Q: The target is a flavin reductase from Micromonospora sp. NBC_01796: MRPTWRCRVCAADWPCGPARLALLAEFHRNRVALCLYLSAQYVRALEDLAEYAPNAPRENLYNRFIAWPPVPRR

The starting binder is a nanobody, numbered sequentially: QVQLVESGGGLVQAGGSLRLSCAASGSSDIIDVTGWYRQAPGKQRDFLAVISRKGVTFYADSVKGRFTISRDNAKNTAYLQMNSLKVEDTAVYYCAALLSLRDIKPYWGQGTQVTVSS

Backbone model:
């Protein structure tokens, strides 16, 4: 999805709903690996904004990339 | 083929500092993303920090301001500088890497023990 960070299938902002479901299934019971993968995409997106769109707003990127997975049961 | 080797762990007094290293071998290319995690006894493995190939970083709130991730691309090595250590930082510390944008599953190191005594 670099550098636009849009889903190739639905053109919504990645990770879209279907992409989120696919990621949860791919990393089933492996929250640690999911966290690494998402944090990697987050820092890559920050790189792309710095180079590609330096004046674009960055609000909600943390929620979009990092904070969306469901919280595990206590 | 690709192997990650952590080093630099050990015993340290509370308030002290340690620098961990994560050297990648068996890769012809520079590692794209490197991260650090830790696992304390009886707990799940927790995220600490991540650094991109170009040096963009992201930290867990619990360690922000005390820990610094860095990398040396010429050596294909990442570092975790840990300052103001607390007994609660006692854990096995692991590095993890994604080699390229297409990698979904990370490579993991073997872990290095860090023990902080009061």
């Amino acid at each position: 999805m670099r550098p636009t960070w849009r889903c190739r299938v639905c053109a919504a902002d990645w990770p879209c709903g279907p992409a989120r479901l696919a990621l949860l299934a791919e990393f089933h019971r492996n929250r640690v690996a999911l966290c690494l993968y998402l944090s990697a995409q987050y820092v890559r997106a920050l790189e792309d904004l710095a180079e590609y769109a330096p004046n674009a707003p960055r609000e909600n990127l943390y929620n979009r990339f990092i904070a969306w997975p469901p919280v595990p049961r206590r | 083929q690709v192997q990650l080797v952590e080093s630099g762990g050990g015993l340290v007094q509370a308030g002290g500092s340690l620098r961990l290293s994560c050297a990648a071998s068996g890769s012809s290319d520079i590692i794209d993303v490197t991260g650090w995690y830790r696992q304390a006894p009886g707990k799940q493995r927790d995220f600490l920090a991540v650094i991109s190939r170009k040096g963009v970083t992201f930290y867990a709130d619990s360690v922000k301001g005390r820990f610094t991730i860095s990398r040396d691309n010429a050596k294909n090595t990442a570092y975790l500088q840990m300052n103001s250590l607390k007994v609660e930082d006692t854990a096995v510390y692991y590095c993890a890497a994604l080699l390229s944008l297409r990698d979904i599953k990370p490579y993991w190191g073997q872990g290095t023990q860090v023990t902080v005594s009061s």

A: All structures and binding effects here are computational predictions, not experimental measurements.

Q: The first design combines D32G, K54L and P106T. Binder D32 forms a salt bridge with target R44, K54 packs and backbone-bonds to target E47, and P106 rests on target A33 and L36. What happens?

A: The modelled interaction gets much weaker, with no reliable pose. Losing charges that complement the target may contribute.

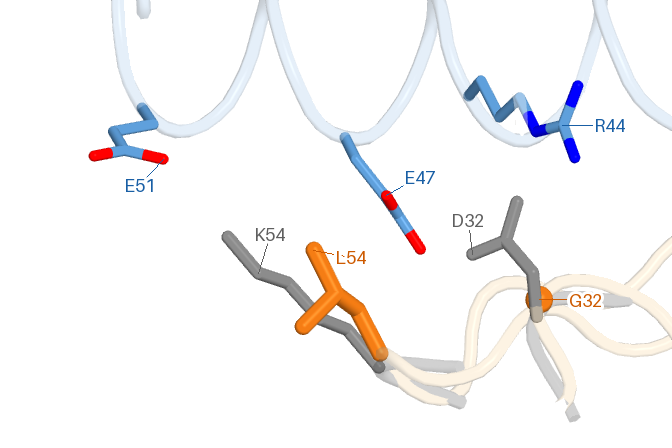
K54L and D32G overlaid on the parent's pose near R44, E47 and E51, with old side chains gray, new ones orange and target residues blue. Here and below, any dashes link polar atoms that lie close in one sampled model; some don't hold up in repeat predictions, and the text doesn't count them.

Q: And S52H with A97W? S52 touches target V43 and hydrogen-bonds to E47, while A97 grazes target L36.

A: The modelled interface deteriorates sharply, and placement becomes uncertain. Either larger side chain could crowd the interface.

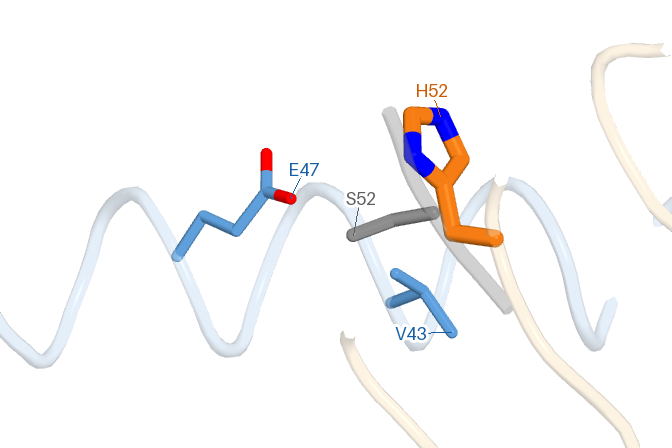
S52H beside target V43 and E47.

Q: What about D32E and V33I, in CDR1, where the old residues meet target R44 and A40 respectively?

A: The modelled interaction is far weaker, without a dependable pose. Each substitution adds just one carbon, suggesting a tight fit at one or both sites.

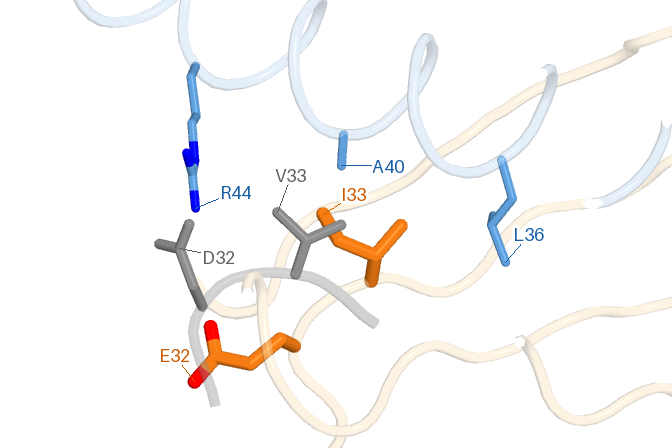
V33I and D32E near target L36, A40 and R44.

Q: G35A and A96Y replace residues that only brush target L36. How do they fare?

A: The modelled interface deteriorates badly, leaving no trustworthy pose. Sparse contact need not mean spare room, and added bulk might disturb the nanobody itself.

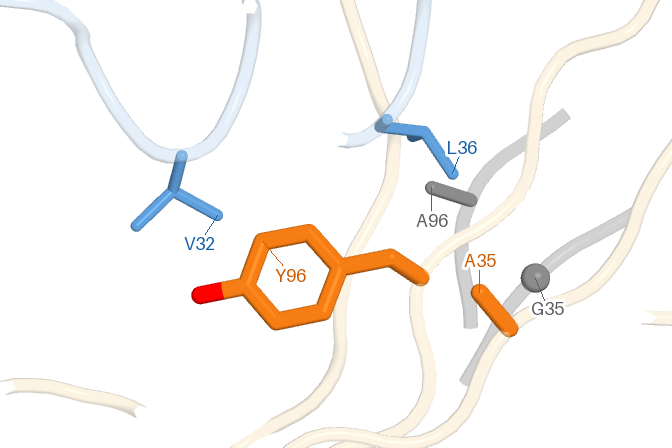
A96Y and G35A near target V32 and L36.

Q: Next come V33Q and S100F. V33 sits against target A40, and the S100 backbone bonds to target R44.

A: A much weaker modelled interaction results, with no convincing placement. Both substitutions add bulk, which may fit poorly against this helix.

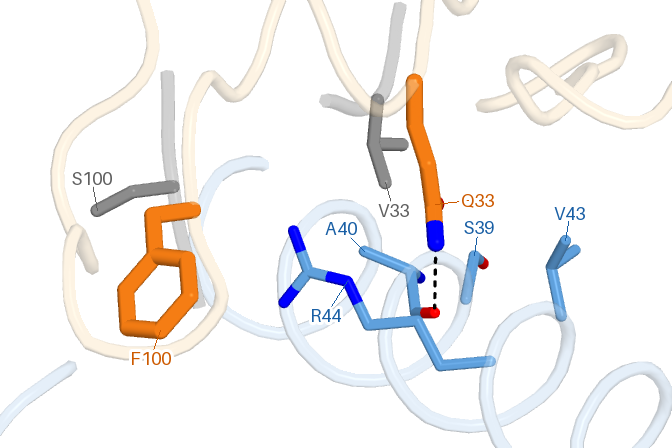
V33Q and S100F near target S39, A40, V43 and R44.

Q: What does V50T do in CDR2, where valine packs against target S39?

A: The modelled interface is essentially unchanged, so the parent stays. Similarly shaped threonine keeps the packing and hydrogen-bonds to S39, perhaps just repaying the cost of burying a hydroxyl.

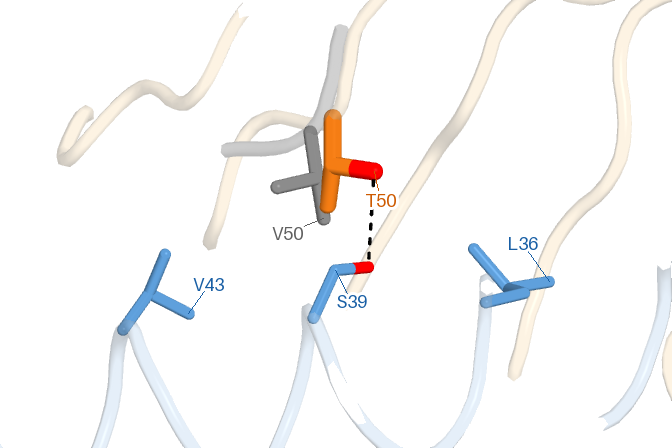
V50T beside target L36, S39 and V43.

Q: And V33A with K54R, changing the contacts with target A40 and E47 respectively?

A: The modelled interaction gets weaker, and the pose is unreliable. Alanine may lose packing, or arginine may fit poorly despite keeping the charge.

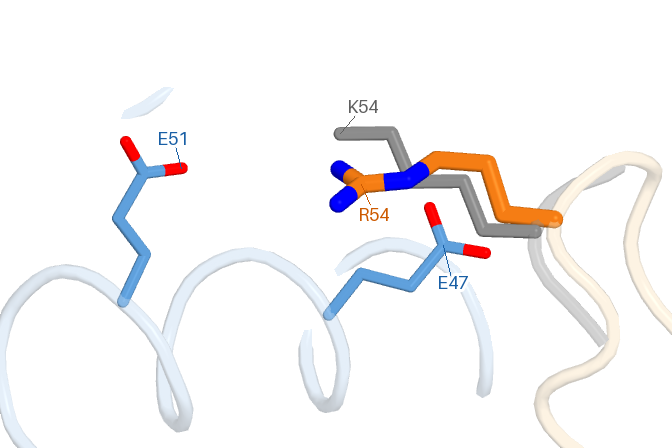
K54R near target E47 and E51.

Q: Another design pairs K54R, at target E47, with P106F, where proline touches target A33 and L36.

A: The modelled interface deteriorates greatly, with no credible pose. K54R is shared with the previous design, which raises suspicion without isolating it.

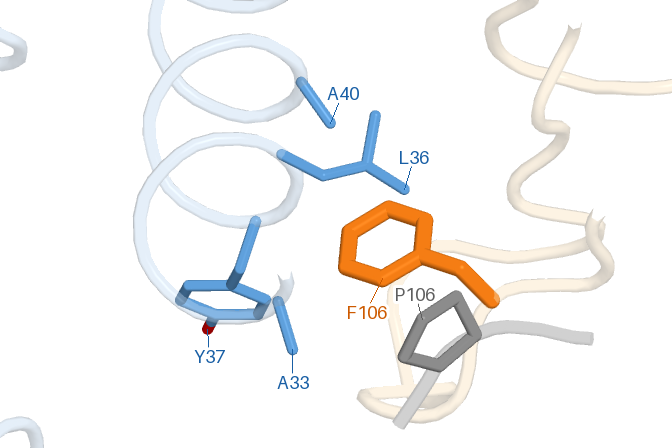
P106F near target A33, L36, Y37 and A40.

Q: What of T57A and I104T? T57 skims target V43, and I104 lies against target F27 and Y37.

A: The modelled interaction holds about level, and neither is kept. A57 remains peripheral, while T104 retains both aromatic neighbours and packs and hydrogen-bonds with target E26. This edge seems to tolerate polarity.

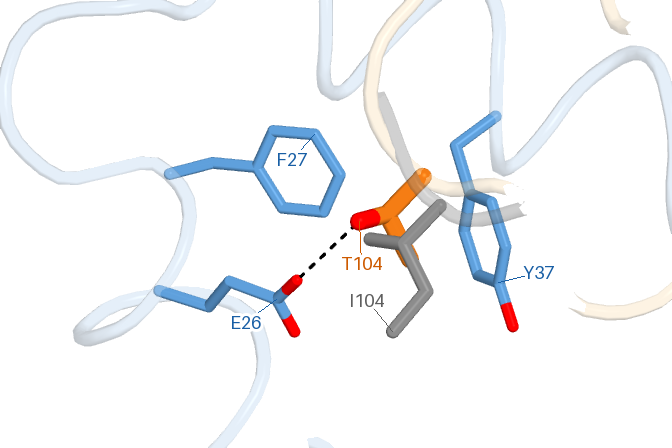
I104T beside target E26, F27 and Y37.

Q: Now S100G, L101R and I104T change CDR3 together. The S100 backbone bonds to target R44, L101 packs on R44, and I104 touches target F27 and Y37.

A: The modelled interface improves, making this the parent. G100 keeps the backbone bond, and T104 packs on target Y37. R101 forms a salt bridge with target E47 and backbone bonds to R2 and R44, despite R2's like charge.

Binder D32 gains a salt bridge with target R2, and V33 and V50 gain packing, though binder Y37 loses its V32 contact and L36 hydrogen bond. The new polar network plausibly helps, but no substitution is isolated.

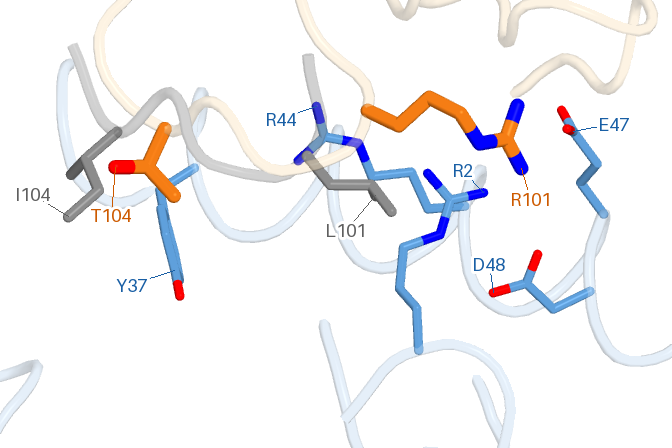
L101R and I104T near target R2, Y37, R44, E47 and D48, with the old binder overlaid on the new pose.

Q: What about V50T with V56H? V50 now touches target S39 and V43, and V56 touches target V43, L46 and E47.

A: The modelled interaction gets stronger, and both carry forward. T50 keeps its neighbours, H56 packs on L46 and E47, and binder S52 gains packing on E47, although binder D32 nears that like charge. Histidine may suit this partly greasy, partly acidic patch, but V50T was neutral only in an earlier parent, so credit remains uncertain.

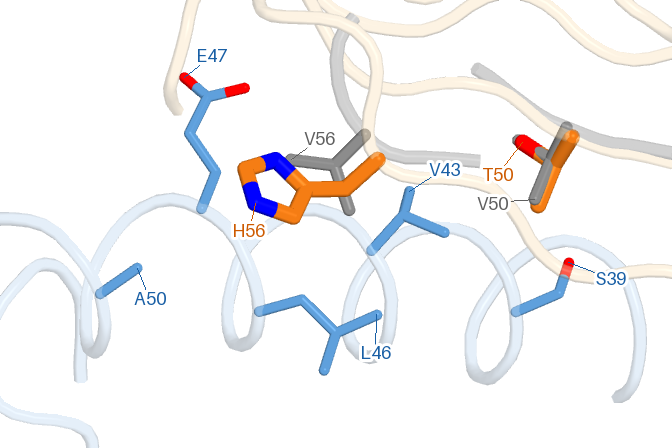
V56H and V50T near target S39, V43, L46, E47 and A50.

Q: And T57E, where threonine hardly reaches target V43 and L46?

A: The modelled interface shows no real change, and the parent stands. Glutamate is equally distant, so this position probably contributes little.

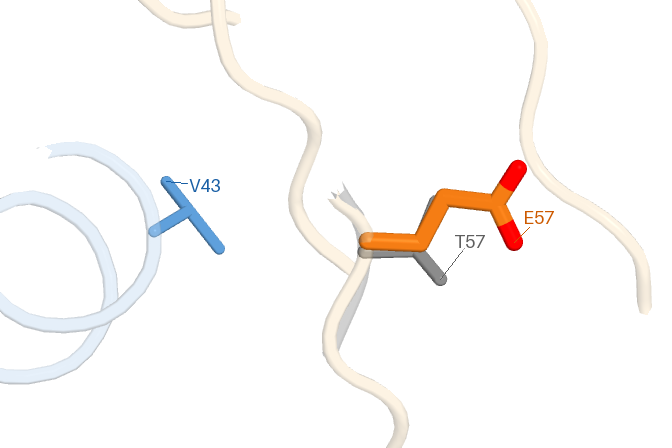
T57E near target V43.

Q: Next are S52D, R101S and R102K. S52 packs on target V43 and E47 and bonds to E47. R101 now pairs with target D48, and both arginines hydrogen-bond with target R2.

A: The modelled interaction becomes far weaker, with no reliable pose. Placing an acid beside E47 and removing the salt bridge are both plausible causes.

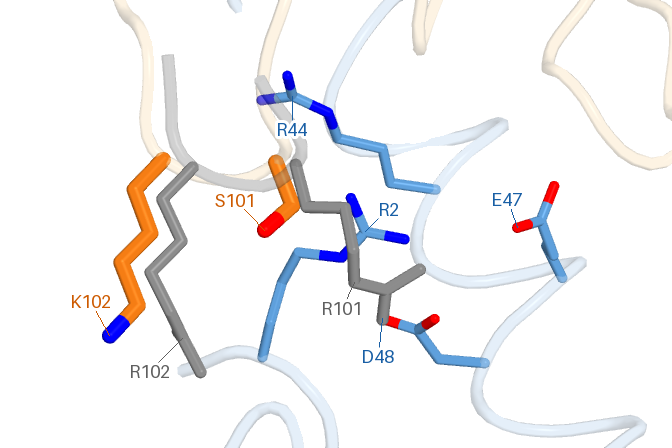
R101S and R102K overlaid on the parent's pose near target R2, R44, E47 and D48.

Q: How about D32W with S52M? D32 bridges target R2 and R44, while S52 meets target V43 and E47.

A: The modelled interface deteriorates severely, and placement is uncertain. Bulky hydrophobic residues probably cannot replace these compact polar contacts.

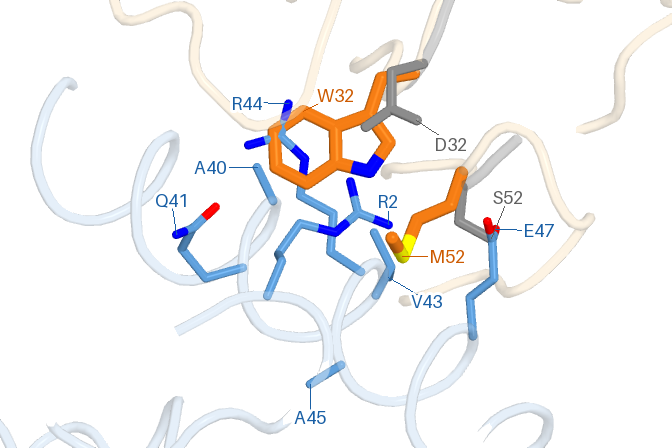
S52M and D32W overlaid on the parent's pose near target R2, V43, R44 and E47.

Q: What does P106F do alone, with proline now resting on target L36?

A: It makes the modelled interaction stronger and joins the parent. F106 packs on target L36 and Y37, likely covering that hydrophobic patch better. Binder Y37, R45 and F47 gain contacts with target V32, N30 and L36 respectively, though R101 loses its D48 bridge. The earlier loss with P106F may reflect K54R or the different parent.

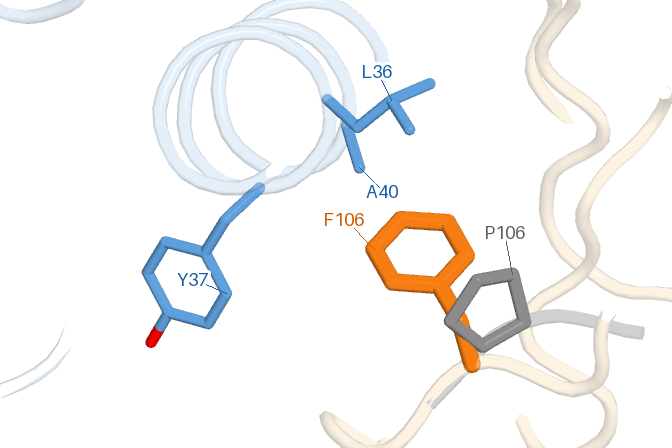
P106F beside target L36, Y37 and A40.

Q: And V33W, where valine nestles against target A40, V43 and R44?

A: The modelled interface deteriorates steeply, without a trustworthy pose. Tryptophan is probably too large here.

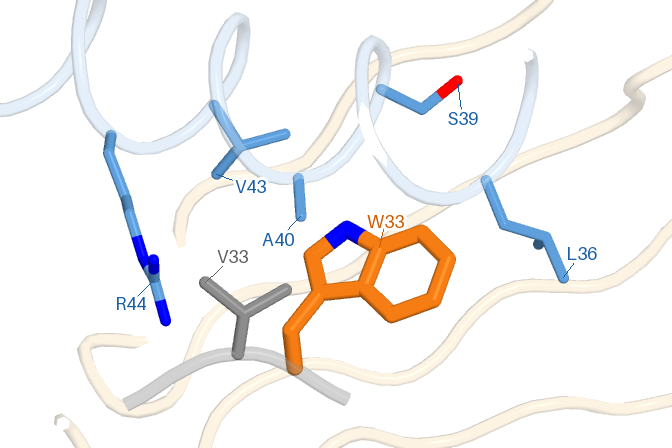
V33W near target L36, S39, A40, V43 and R44.

Q: What follows from F106D, replacing the ring against target L36 and Y37?

A: The modelled interaction gets much weaker, with no dependable placement. Aspartate presumably sacrifices packing and puts charge against a hydrophobic surface.

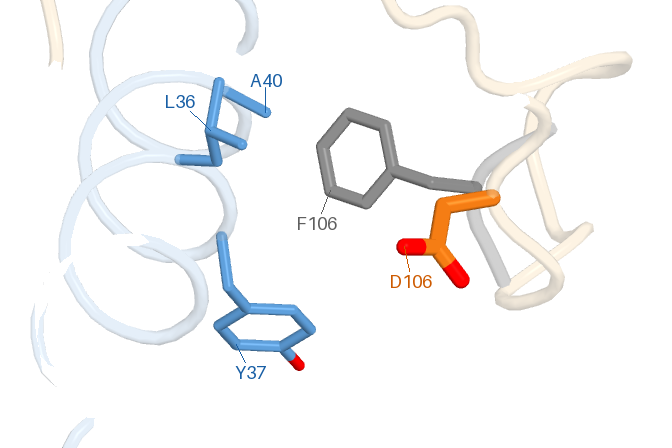
F106D overlaid on the parent's pose near target L36, Y37 and A40.

Q: And D32N, where aspartate pairs with target R2 and R44 and lies near E47?

A: A far weaker modelled interaction follows, and the pose is unreliable. Asparagine is similar in size but neutral, suggesting that the charge matters.

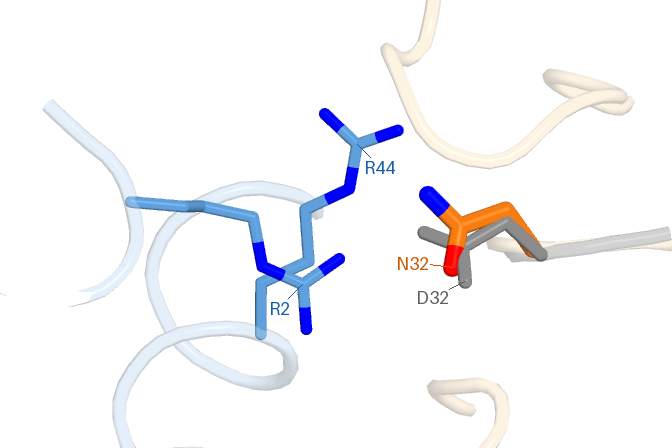
D32N overlaid on the parent's pose near target R2 and R44.

Q: Which design is best overall?

A: The one carrying V50T, V56H, S100G, L101R, I104T and P106F, whose confidently modelled interface improves greatly on the start: QVQLVESGGGLVQAGGSLRLSCAASGSSDIIDVTGWYRQAPGKQRDFLATISRKGHTFYADSVKGRFTISRDNAKNTAYLQMNSLKVEDTAVYYCAALLGRRDTKFYWGQGTQVTVSS

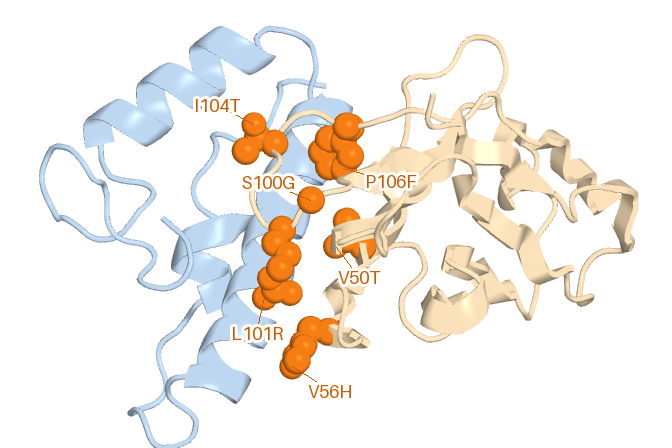
The final complex, with the target pale blue, the binder pale orange and substituted side chains as orange spheres.

Q: What does this target want from a binder?

A: The predictions favor aspartate at binder position 32, facing target R2 and R44, compact valine at 33 against target A40, and phenylalanine at 106 over target L36 and Y37. Binder Y37, F47, F58 and W108 supply further aromatic packing, though they are never varied.

Around target E47, the favored design has small polar S52, H56 and positive R101, with K54 reaching target E51. G100, T104 and T50 also fit, but these preferences rest mostly on combined substitutions. Position 57 appears tolerant.

The predictions argue against neutralizing position 32, a large ring at 33 and an acid at 106. Less certainly, they disfavor replacing S52 or K54 and adding bulk at 35, 96, 97 or 100.